# A nanobody against a bacterial DUF3797 domain-containing protein

Target, a bacterial DUF3797 domain-containing protein: MNAMDFLRISPLINDCPNCSNQFVGNGEGTLEVDENIVKRTCKCGFNFEYDVNNGVSKKKIKQVIDEALNNL

Starting nanobody, numbered sequentially along its chain: QVQLVESGGGVVQPGRSLRLSCAASGFTSSNGFMGWYRQAPGKQRELVASITSGHGVTNYADSVKGRFTISRDNSKNTMYLQMNSLKPEDTAVYYCARVDLIDYDTDTIETYWGQGTQVTVSS

Structure prediction before any mutation:
Amino acid sequence: MNAMDFLRISPLINDCPNCSNQFVGNGEGTLEVDENIVKRTCKCGFNFEYDVNNGVSKKKIKQVIDEALNNL
Amino acid sequence: QVQLVESGGGVVQPGRSLRLSCAASGFTSSNGFMGWYRQAPGKQRELVASITSGHGVTNYADSVKGRFTISRDNSKNTMYLQMNSLKPEDTAVYYCARVDLIDYDTDTIETYWGQGTQVTVSS
Repeated sequence: MNAMDFLRISPLINDCPNCSNQFVGNGEGTLEVDENIVKRTCKCGFNFEYDVNNGVSKKKIKQVIDEALNNL
Repeated sequence: QVQLVESGGGVVQPGRSLRLSCAASGFTSSNGFMGWYRQAPGKQRELVASITSGHGVTNYADSVKGRFTISRDNSKNTMYLQMNSLKPEDTAVYYCARVDLIDYDTDTIETYWGQGTQVTVSS
């Protein structure tokens, strides 16, 4: 993934938006980044996926976060 | 004061290895990445490899994938670039850089640069 695109996503999801868990790995959650997709999961059940082809605006990213929070 | 100090550049034959180091100090933000940029004569500076401040997500330019490895030692505040199977096309000045997102709402980004270290790959 383009580093500048990820720079604009990561601050919103580095800590879990639902429970503030700052860890990934070892059963705490996952962070997967490929060319176009960021996936962030947490042991609390939060599950986020963002496609950078939608754009990397704060507003769009927050909308996807809010949808993920509503699915809990 | 933000400071980035590179080391490890030099002149090597094709197929050999070099390891670059970047010592960082004075940073207060955690929203960003560190990386290595390079600039060959007559070309624009390009991002070679990066590692994010949070979970250490790495990214590489296609031209170096499988040959270069970025890593970080948090206890020493030092970032490394292991460069294997060097080619003449890798000849450039290599810069350590830090890229911070200063203000998300205005999309304000600030970039800090080291002095650069020369890497020359030639027979």

Nothing here is measured in a lab: every structure and every effect on binding is a computed prediction.

## Contacts across the CDR loops

Q: Binder Gly32 grazes target Leu7, His55 and Tyr104 hydrogen-bond to the target backbone at Asn14 and Arg8 respectively, and Ile109 rests on target Met4 and Leu7. Does Gly32→Leu/His55→Leu/Tyr104→Thr/Ile109→Val make the starting nanobody a weaker binder?

A: Yes, it is predicted to be far weaker, and the start remains the running best. No reliable bound structure emerges. Losing two hydrogen-bonding rings may be responsible, but the mutations cannot be judged separately.

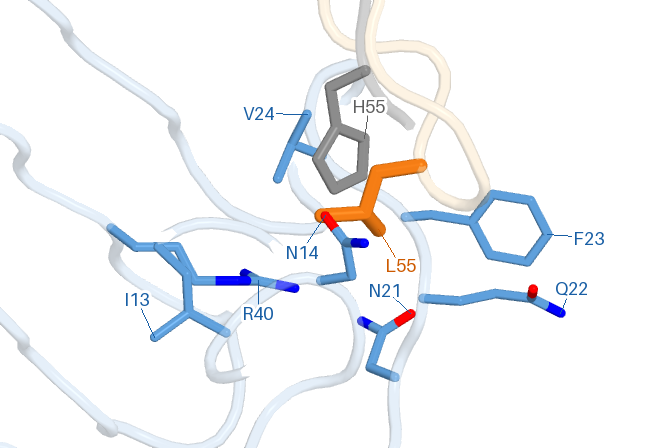
His55→Leu near target Asn14, Phe23 and Val24, with the old side chain gray, the new one orange and target residues blue. In every panel, a dashed line is a polar contact in that particular model; some don't hold up in repeat predictions, and the text doesn't count them.

Q: Binder Val57 sits against target Phe6, Leu31 and Val33, while Asp105 forms a salt bridge with target Lys58. How would binding shift with Val57→Phe/Asp105→Trp?

A: Predicted binding drops sharply, and the nanobody's placement becomes uncertain. Phenylalanine may crowd the hydrophobic patch, and tryptophan cannot form the salt bridge.

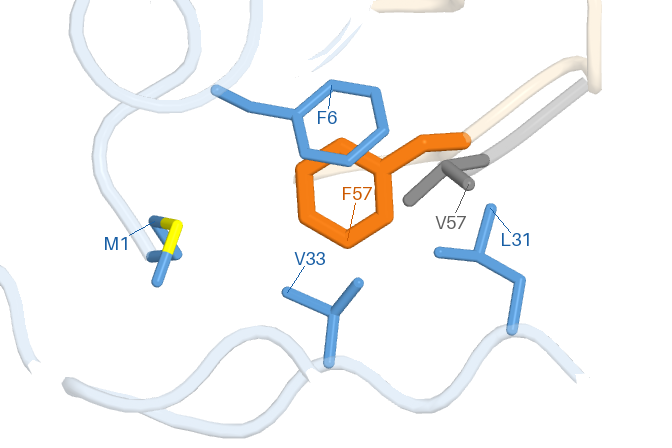
Val57→Phe beside target Met1, Phe6, Leu31 and Val33.

Q: Binder Gly32, in CDR1, only brushes target Leu7. Does Gly32→Asn weaken or strengthen the association?

A: It strengthens the predicted association, and this design becomes the running best. Asn32 also only brushes Leu7, so contacts do not explain the gain. Replacing flexible glycine might steady the loop.

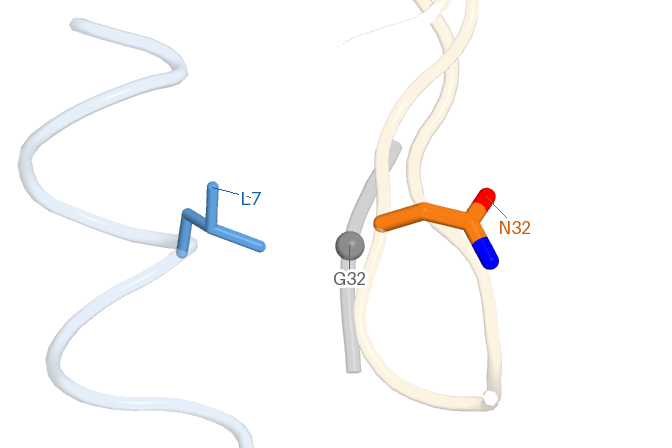
Gly32→Asn beside target Leu7.

Q: Binder His55, in CDR2, bonds to the backbone of target Asn14 and lies against Val24 and Leu31. Does His55→Tyr make a weaker binder than the running best?

A: Yes, a much weaker one in the prediction. Tyrosine touches target Phe6, Val24 and Leu31 but loses Asn14, and binder Asn59 loses its hydrogen bond to the backbone of target Met1. The longer ring probably cannot reproduce histidine's bonding geometry.

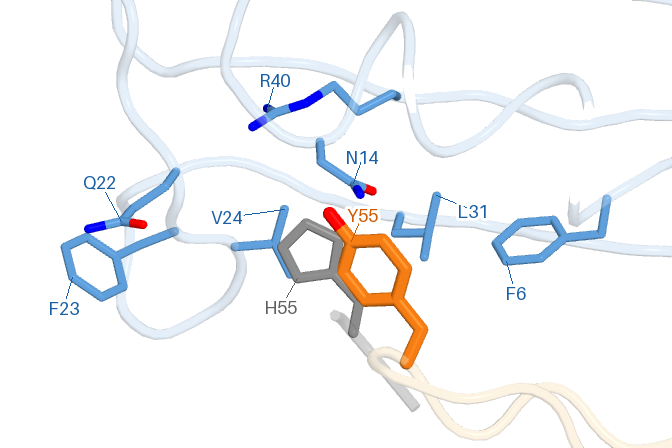
His55→Tyr among target Phe6, Asn14, Val24 and Leu31.

Q: Binder Asp107, in CDR3, pairs its negative charge with target Arg8. How would binding respond to Asp107→Met?

A: It is expected to weaken greatly, with no dependable complex to inspect. Methionine offers neither a charge nor a good hydrogen bond, which likely deprives the arginine of a polar partner.

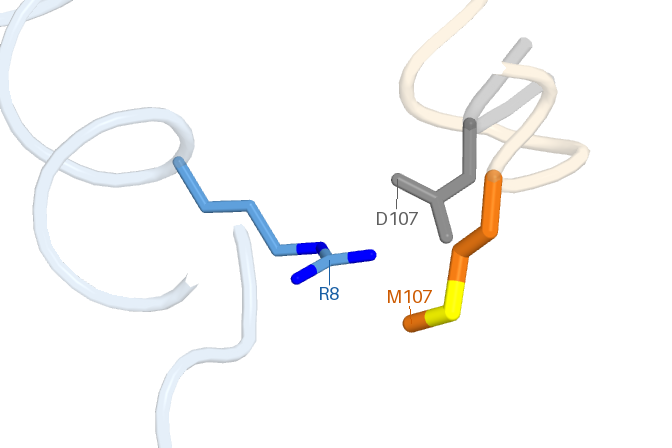
Asp107→Met near target Arg8, overlaid on the earlier design's pose.

Q: Binder Ser30 has no stable target contact, while Asn32 grazes target Leu7, Thr52 meets target Phe6 and Val99 meets target Met4. Does Ser30→Arg/Asn32→Gly/Thr52→Phe/Val99→Ile weaken or strengthen the association?

A: It weakens the computed association severely, leaving the pose unresolved. The design undoes the helpful Asn32 and adds bulk against the target's N-terminal helix; either could contribute, as could Arg30.

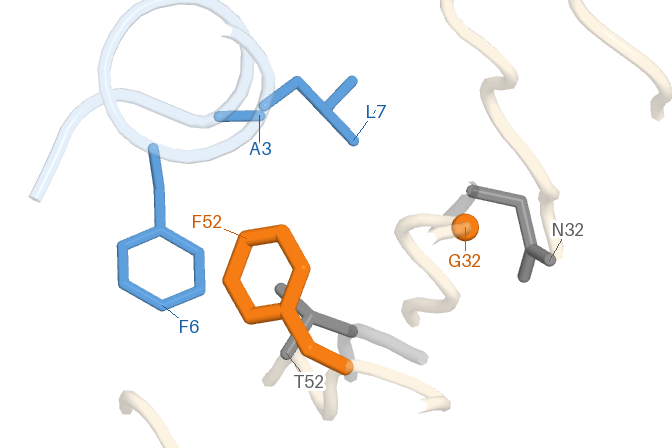
Thr52→Phe and Asn32→Gly near target Ala3, Phe6 and Leu7.

Q: Binder Phe33 covers target Ala3, Met4 and Leu7, and Asp105 pairs with target Lys58. Does Phe33→Tyr/Asp105→Thr weaken the binder?

A: Yes, predicted binding is far weaker, and no clear arrangement emerges. A hydroxyl may be unwelcome on that nonpolar surface, and threonine lacks the charge to pair with lysine.

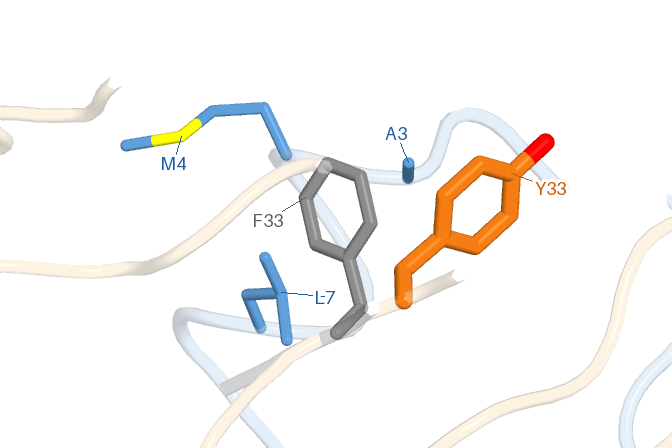
Phe33→Tyr against target Ala3, Met4 and Leu7.

## CDR2 and the rim of the interface

Q: Binder Ser53 and Gly54 make only glancing contact with target Asn14. How would binding shift with Ser53→Leu/Gly54→Arg?

A: It is predicted to strengthen, and both mutations join Asn32 in the running best. Arg54 lies against target Asn14, hydrogen-bonds to the backbones of Asn14 and Gln22, and forms a salt bridge with Asp15. Its long, positive side chain seems well suited to these target loops. Binder Leu53 makes no lasting contact, though an indirect contribution remains possible.

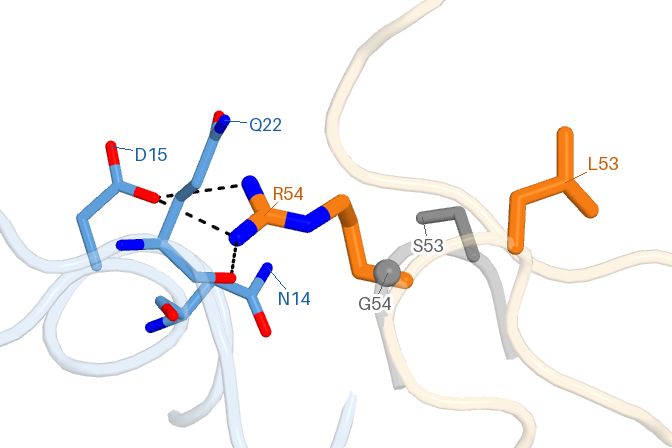
Gly54→Arg and Ser53→Leu near target Asn14, Asp15 and Gln22.

Q: Binder Ser30, in CDR1, has no regular partner on the target. Does Ser30→Arg alone weaken or strengthen the association?

A: It greatly weakens the modelled association. Arg30 finds no partner either, and binder His55 loses its packing against target Asn14. The effect may be indirect; the contacts do not explain its size.

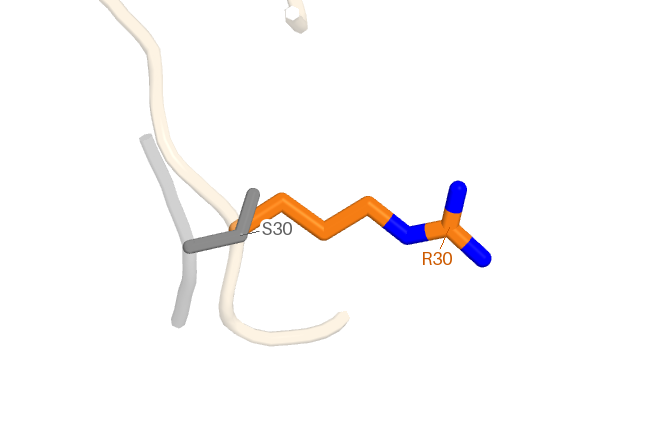
Ser30→Arg, with no target residue close enough to draw.

Q: Binder Asn32 skims target Leu7, and Thr52 rests on target Phe6. Does Asn32→Met/Thr52→Trp make a weaker binder?

A: Yes, far weaker by prediction, with no trustworthy pose. Both designs with a large ring at binder position 52 fare badly, suggesting limited room, although neither tests that mutation alone.

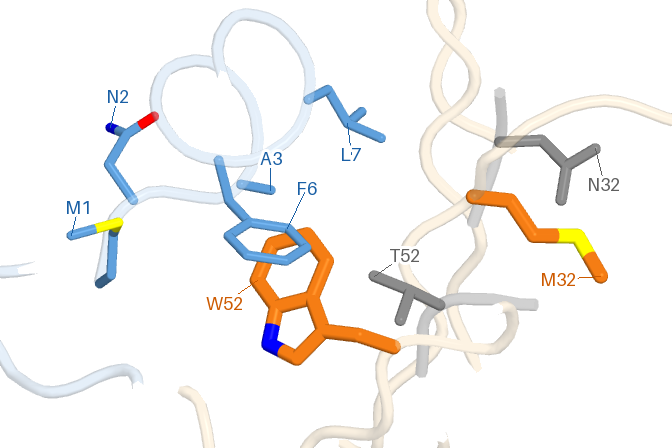
Thr52→Trp and Asn32→Met near target Ala3, Phe6 and Leu7.

Q: Binder Glu110, in CDR3, makes no consistent target contact. How would binding shift with Glu110→Tyr?

A: Computed binding falls steeply. Tyr110 also stays off the target, while binder Arg54 loses its hydrogen bond to the backbone of target Asn14. How the effect reaches another loop is unclear.

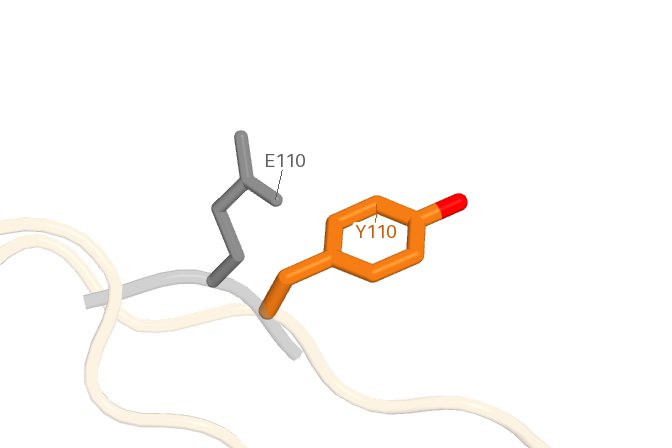
Glu110→Tyr, with no target residue within drawing range.

## CDR3 and CDR2 at the target's helices and loops

Q: Binder Phe33 and Ile109 both touch target Met4, Tyr104 nestles among target Arg8, Pro11, Leu12 and Lys58, and Asp107 pairs with that same arginine. Does Phe33→Met/Tyr104→Glu/Asp107→Gln/Ile109→Val weaken or strengthen the association?

A: It weakens the predicted association drastically, and the nanobody cannot be placed reliably. Removing two aromatic rings and a salt bridge together probably strips away too much of the interface.

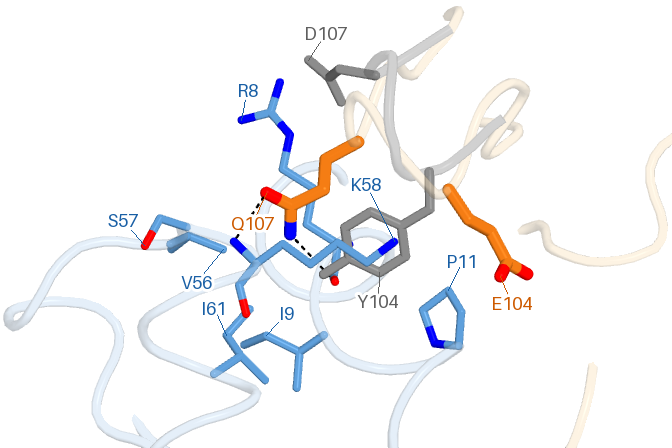
Tyr104→Glu and Asp107→Gln near target Arg8, Pro11 and Lys58.

Q: Binder Arg54 bonds to target Asn14, Asp15 and Gln22, and Asn59 grazes the target's N-terminus. Binder Tyr104 bonds to the backbone of target Arg8, and Ile109 touches target Met4. Does Arg54→Thr/Asn59→Ile/Tyr104→Trp/Ile109→Glu weaken the binder?

A: Yes, it is predicted to be weaker. Thr54 keeps only packing against target Asn14, Ile59 meets target Met1, Ala3 and Phe6, Trp104 lies against target Arg8, Val56, Lys58 and Ile61, and Glu109 still touches target Met4. The new packing apparently does not repay the lost hydrogen bonds and salt bridge.

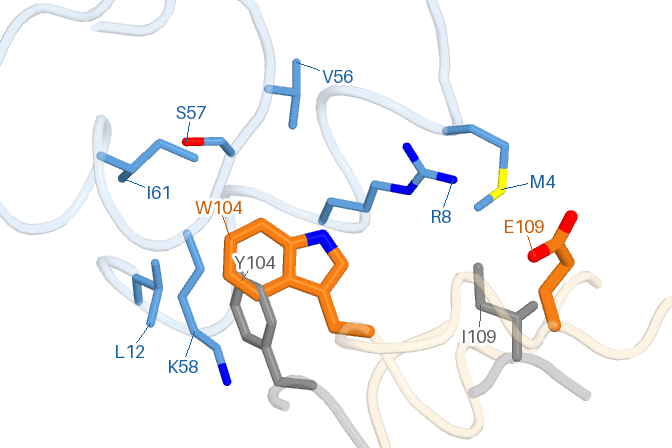
Tyr104→Trp and Ile109→Glu near target Met4, Arg8, Val56, Lys58 and Ile61.

Q: Binder Asp107 holds its salt bridge to target Arg8. How would binding shift with Asp107→Ala?

A: It is expected to weaken sharply, and the bound pose is uncertain. Small alanine shares the fate of larger methionine, so lost polarity is a likelier cause than crowding.

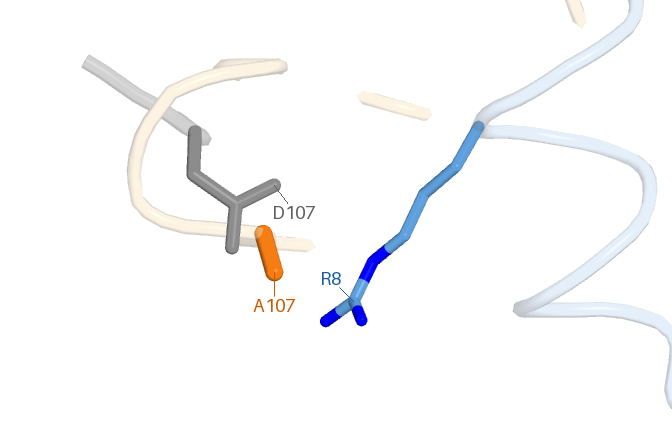
Asp107→Ala beside target Arg8.

Q: Binder Arg54 engages target Asp15 and the backbones of Asn14 and Gln22. Does Arg54→Leu weaken or strengthen the association?

A: It strongly weakens the modelled association. Leucine merely grazes target Phe6 and Ser10. Binder His55 trades its backbone bond and packing at target Asn14 for another hydrogen bond to that residue, and binder Asn31 leaves target Pro11, while binder Thr52 and Asn59 pick up target Ala3 and Met1. Arginine's polar bonds probably hold CDR2 in position.

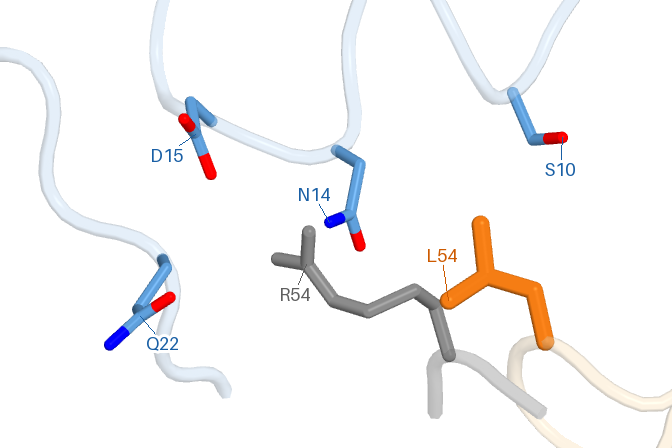
Arg54→Leu near target Ser10, Asn14, Asp15 and Gln22.

Q: Neither Gly56, in the binder's CDR2, nor Glu110 touches the target consistently. Does Gly56→Asp/Glu110→Tyr make a weaker binder?

A: No, predicted binding is about the same, and the running best stays. Neither new residue engages the target, though binder Asp107 gains packing against target Arg8. Since Tyr110 alone is harmful, Asp56 appears to compensate, perhaps by restoring the net charge.

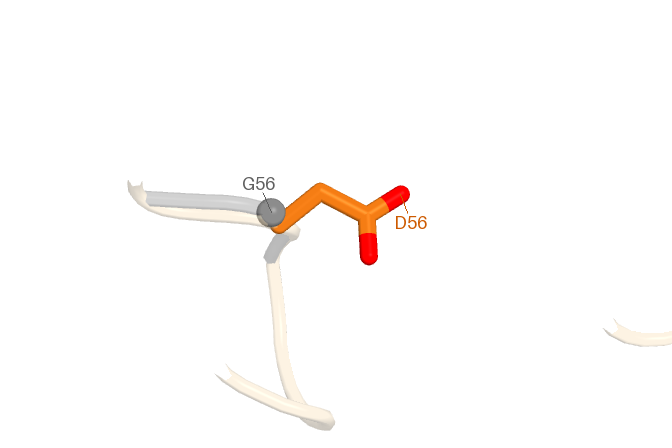
Gly56→Asp, with no target residue near enough to show.

Q: Binder Ile109, in CDR3, leans on target Met4. How would binding shift with Ile109→Leu?

A: Predicted binding weakens greatly. Leucine still touches Met4, so the contacts give no explanation. Isoleucine's branching next to the backbone may help shape the loop.

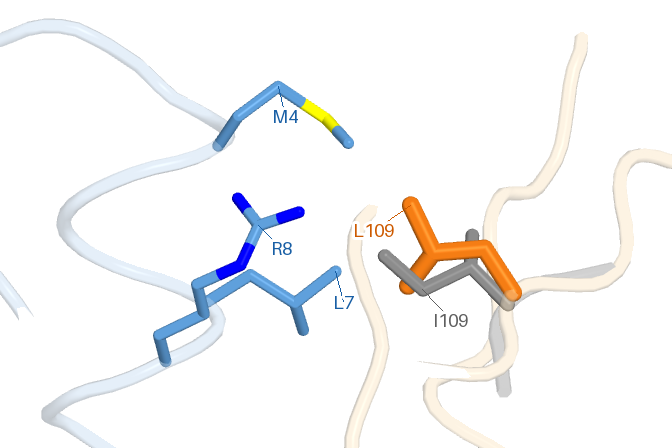
Ile109→Leu beside target Met4, Leu7 and Arg8.

Q: Binder Asn32 brushes target Leu7 and Asp107 pairs with target Arg8, while binder Gly56 and Glu110 lack steady partners. Does Asn32→Gly/Gly56→Asp/Asp107→Ser/Glu110→Tyr weaken or strengthen the association?

A: It strengthens the computed association, and this design becomes the running best. Ser107 hydrogen-bonds to target Arg8, as does the backbone of binder Tyr104. Binder Leu101 gains target Pro11, while binder Phe33 and Val99 lose their packing on target Leu7 and Met4, respectively. Serine plausibly supplies the polar partner that alanine and methionine cannot, but no single mutation can take the credit.

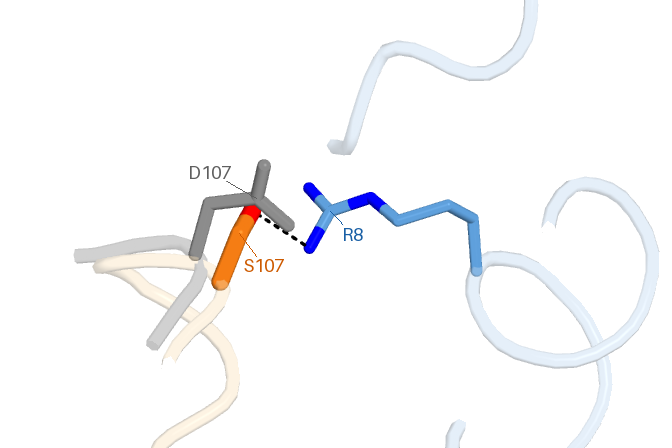
Asp107→Ser beside target Arg8.

Q: Binder Asp105, in CDR3, forms a salt bridge with Lys58 on a target helix. Does Asp105→Leu weaken the binder?

A: Yes, it is predicted to be much weaker, with no settled pose. This lone mutation suggests that the charge pair matters, consistent with the designs carrying tryptophan or threonine here.

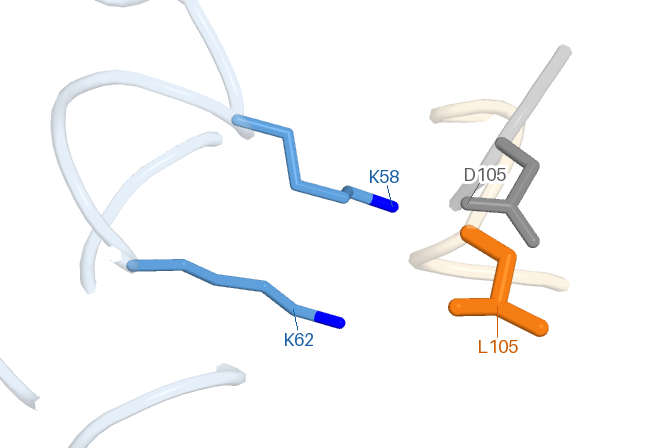
Asp105→Leu near target Lys58 and Lys62.

## The whole interface

The best design overall carries Ser53→Leu/Gly54→Arg/Gly56→Asp/Asp107→Ser/Glu110→Tyr, with position 32 back to glycine. It is predicted to bind far better than the start, through a confidently modelled interface.

Its sequence: QVQLVESGGGVVQPGRSLRLSCAASGFTSSNGFMGWYRQAPGKQRELVASITLRHDVTNYADSVKGRFTISRDNSKNTMYLQMNSLKPEDTAVYYCARVDLIDYDTSTIYTYWGQGTQVTVSS

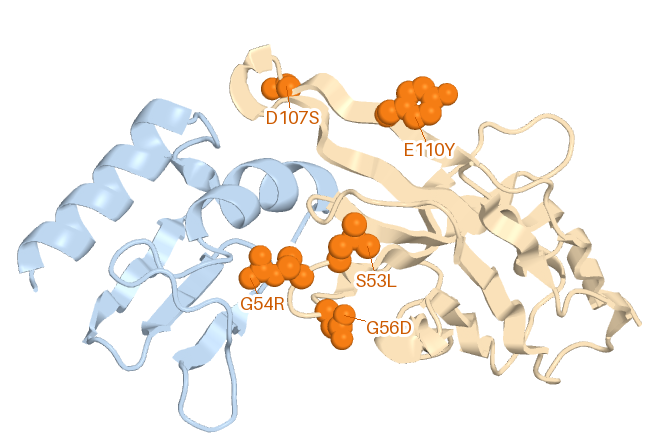
The final complex, with the target pale blue, the binder pale orange and side chains that differ from the start as orange spheres.

The predictions favor a binder that combines hydrophobic packing with well-placed polar bonds. In CDR2, they favor arginine at 54, reaching target Asp15 and nearby backbone, and histidine at 55, bonding to the backbone of target Asn14. In CDR3, they favor aspartate at 105 for target Lys58, a short hydrogen-bonding side chain (aspartate or serine) at 107 for target Arg8, and isoleucine at 109 against target Met4.

The best design also keeps binder Phe33 on target Ala3 and Met4, compact Thr52 and Val57 on target Phe6, and Tyr104 among target Arg8, Pro11, Leu12 and Lys58. These positions change only alongside others, so their individual needs are less certain.

The predictions disfavor nonpolar replacements at binder positions 54, 105 and 107, tyrosine at 55, leucine at 109 and, more tentatively, large rings at 52 and 57. Positions off the interface also call for care: arginine at 30 is disfavored, and tyrosine at 110 is tolerated only in designs that also carry aspartate at 56.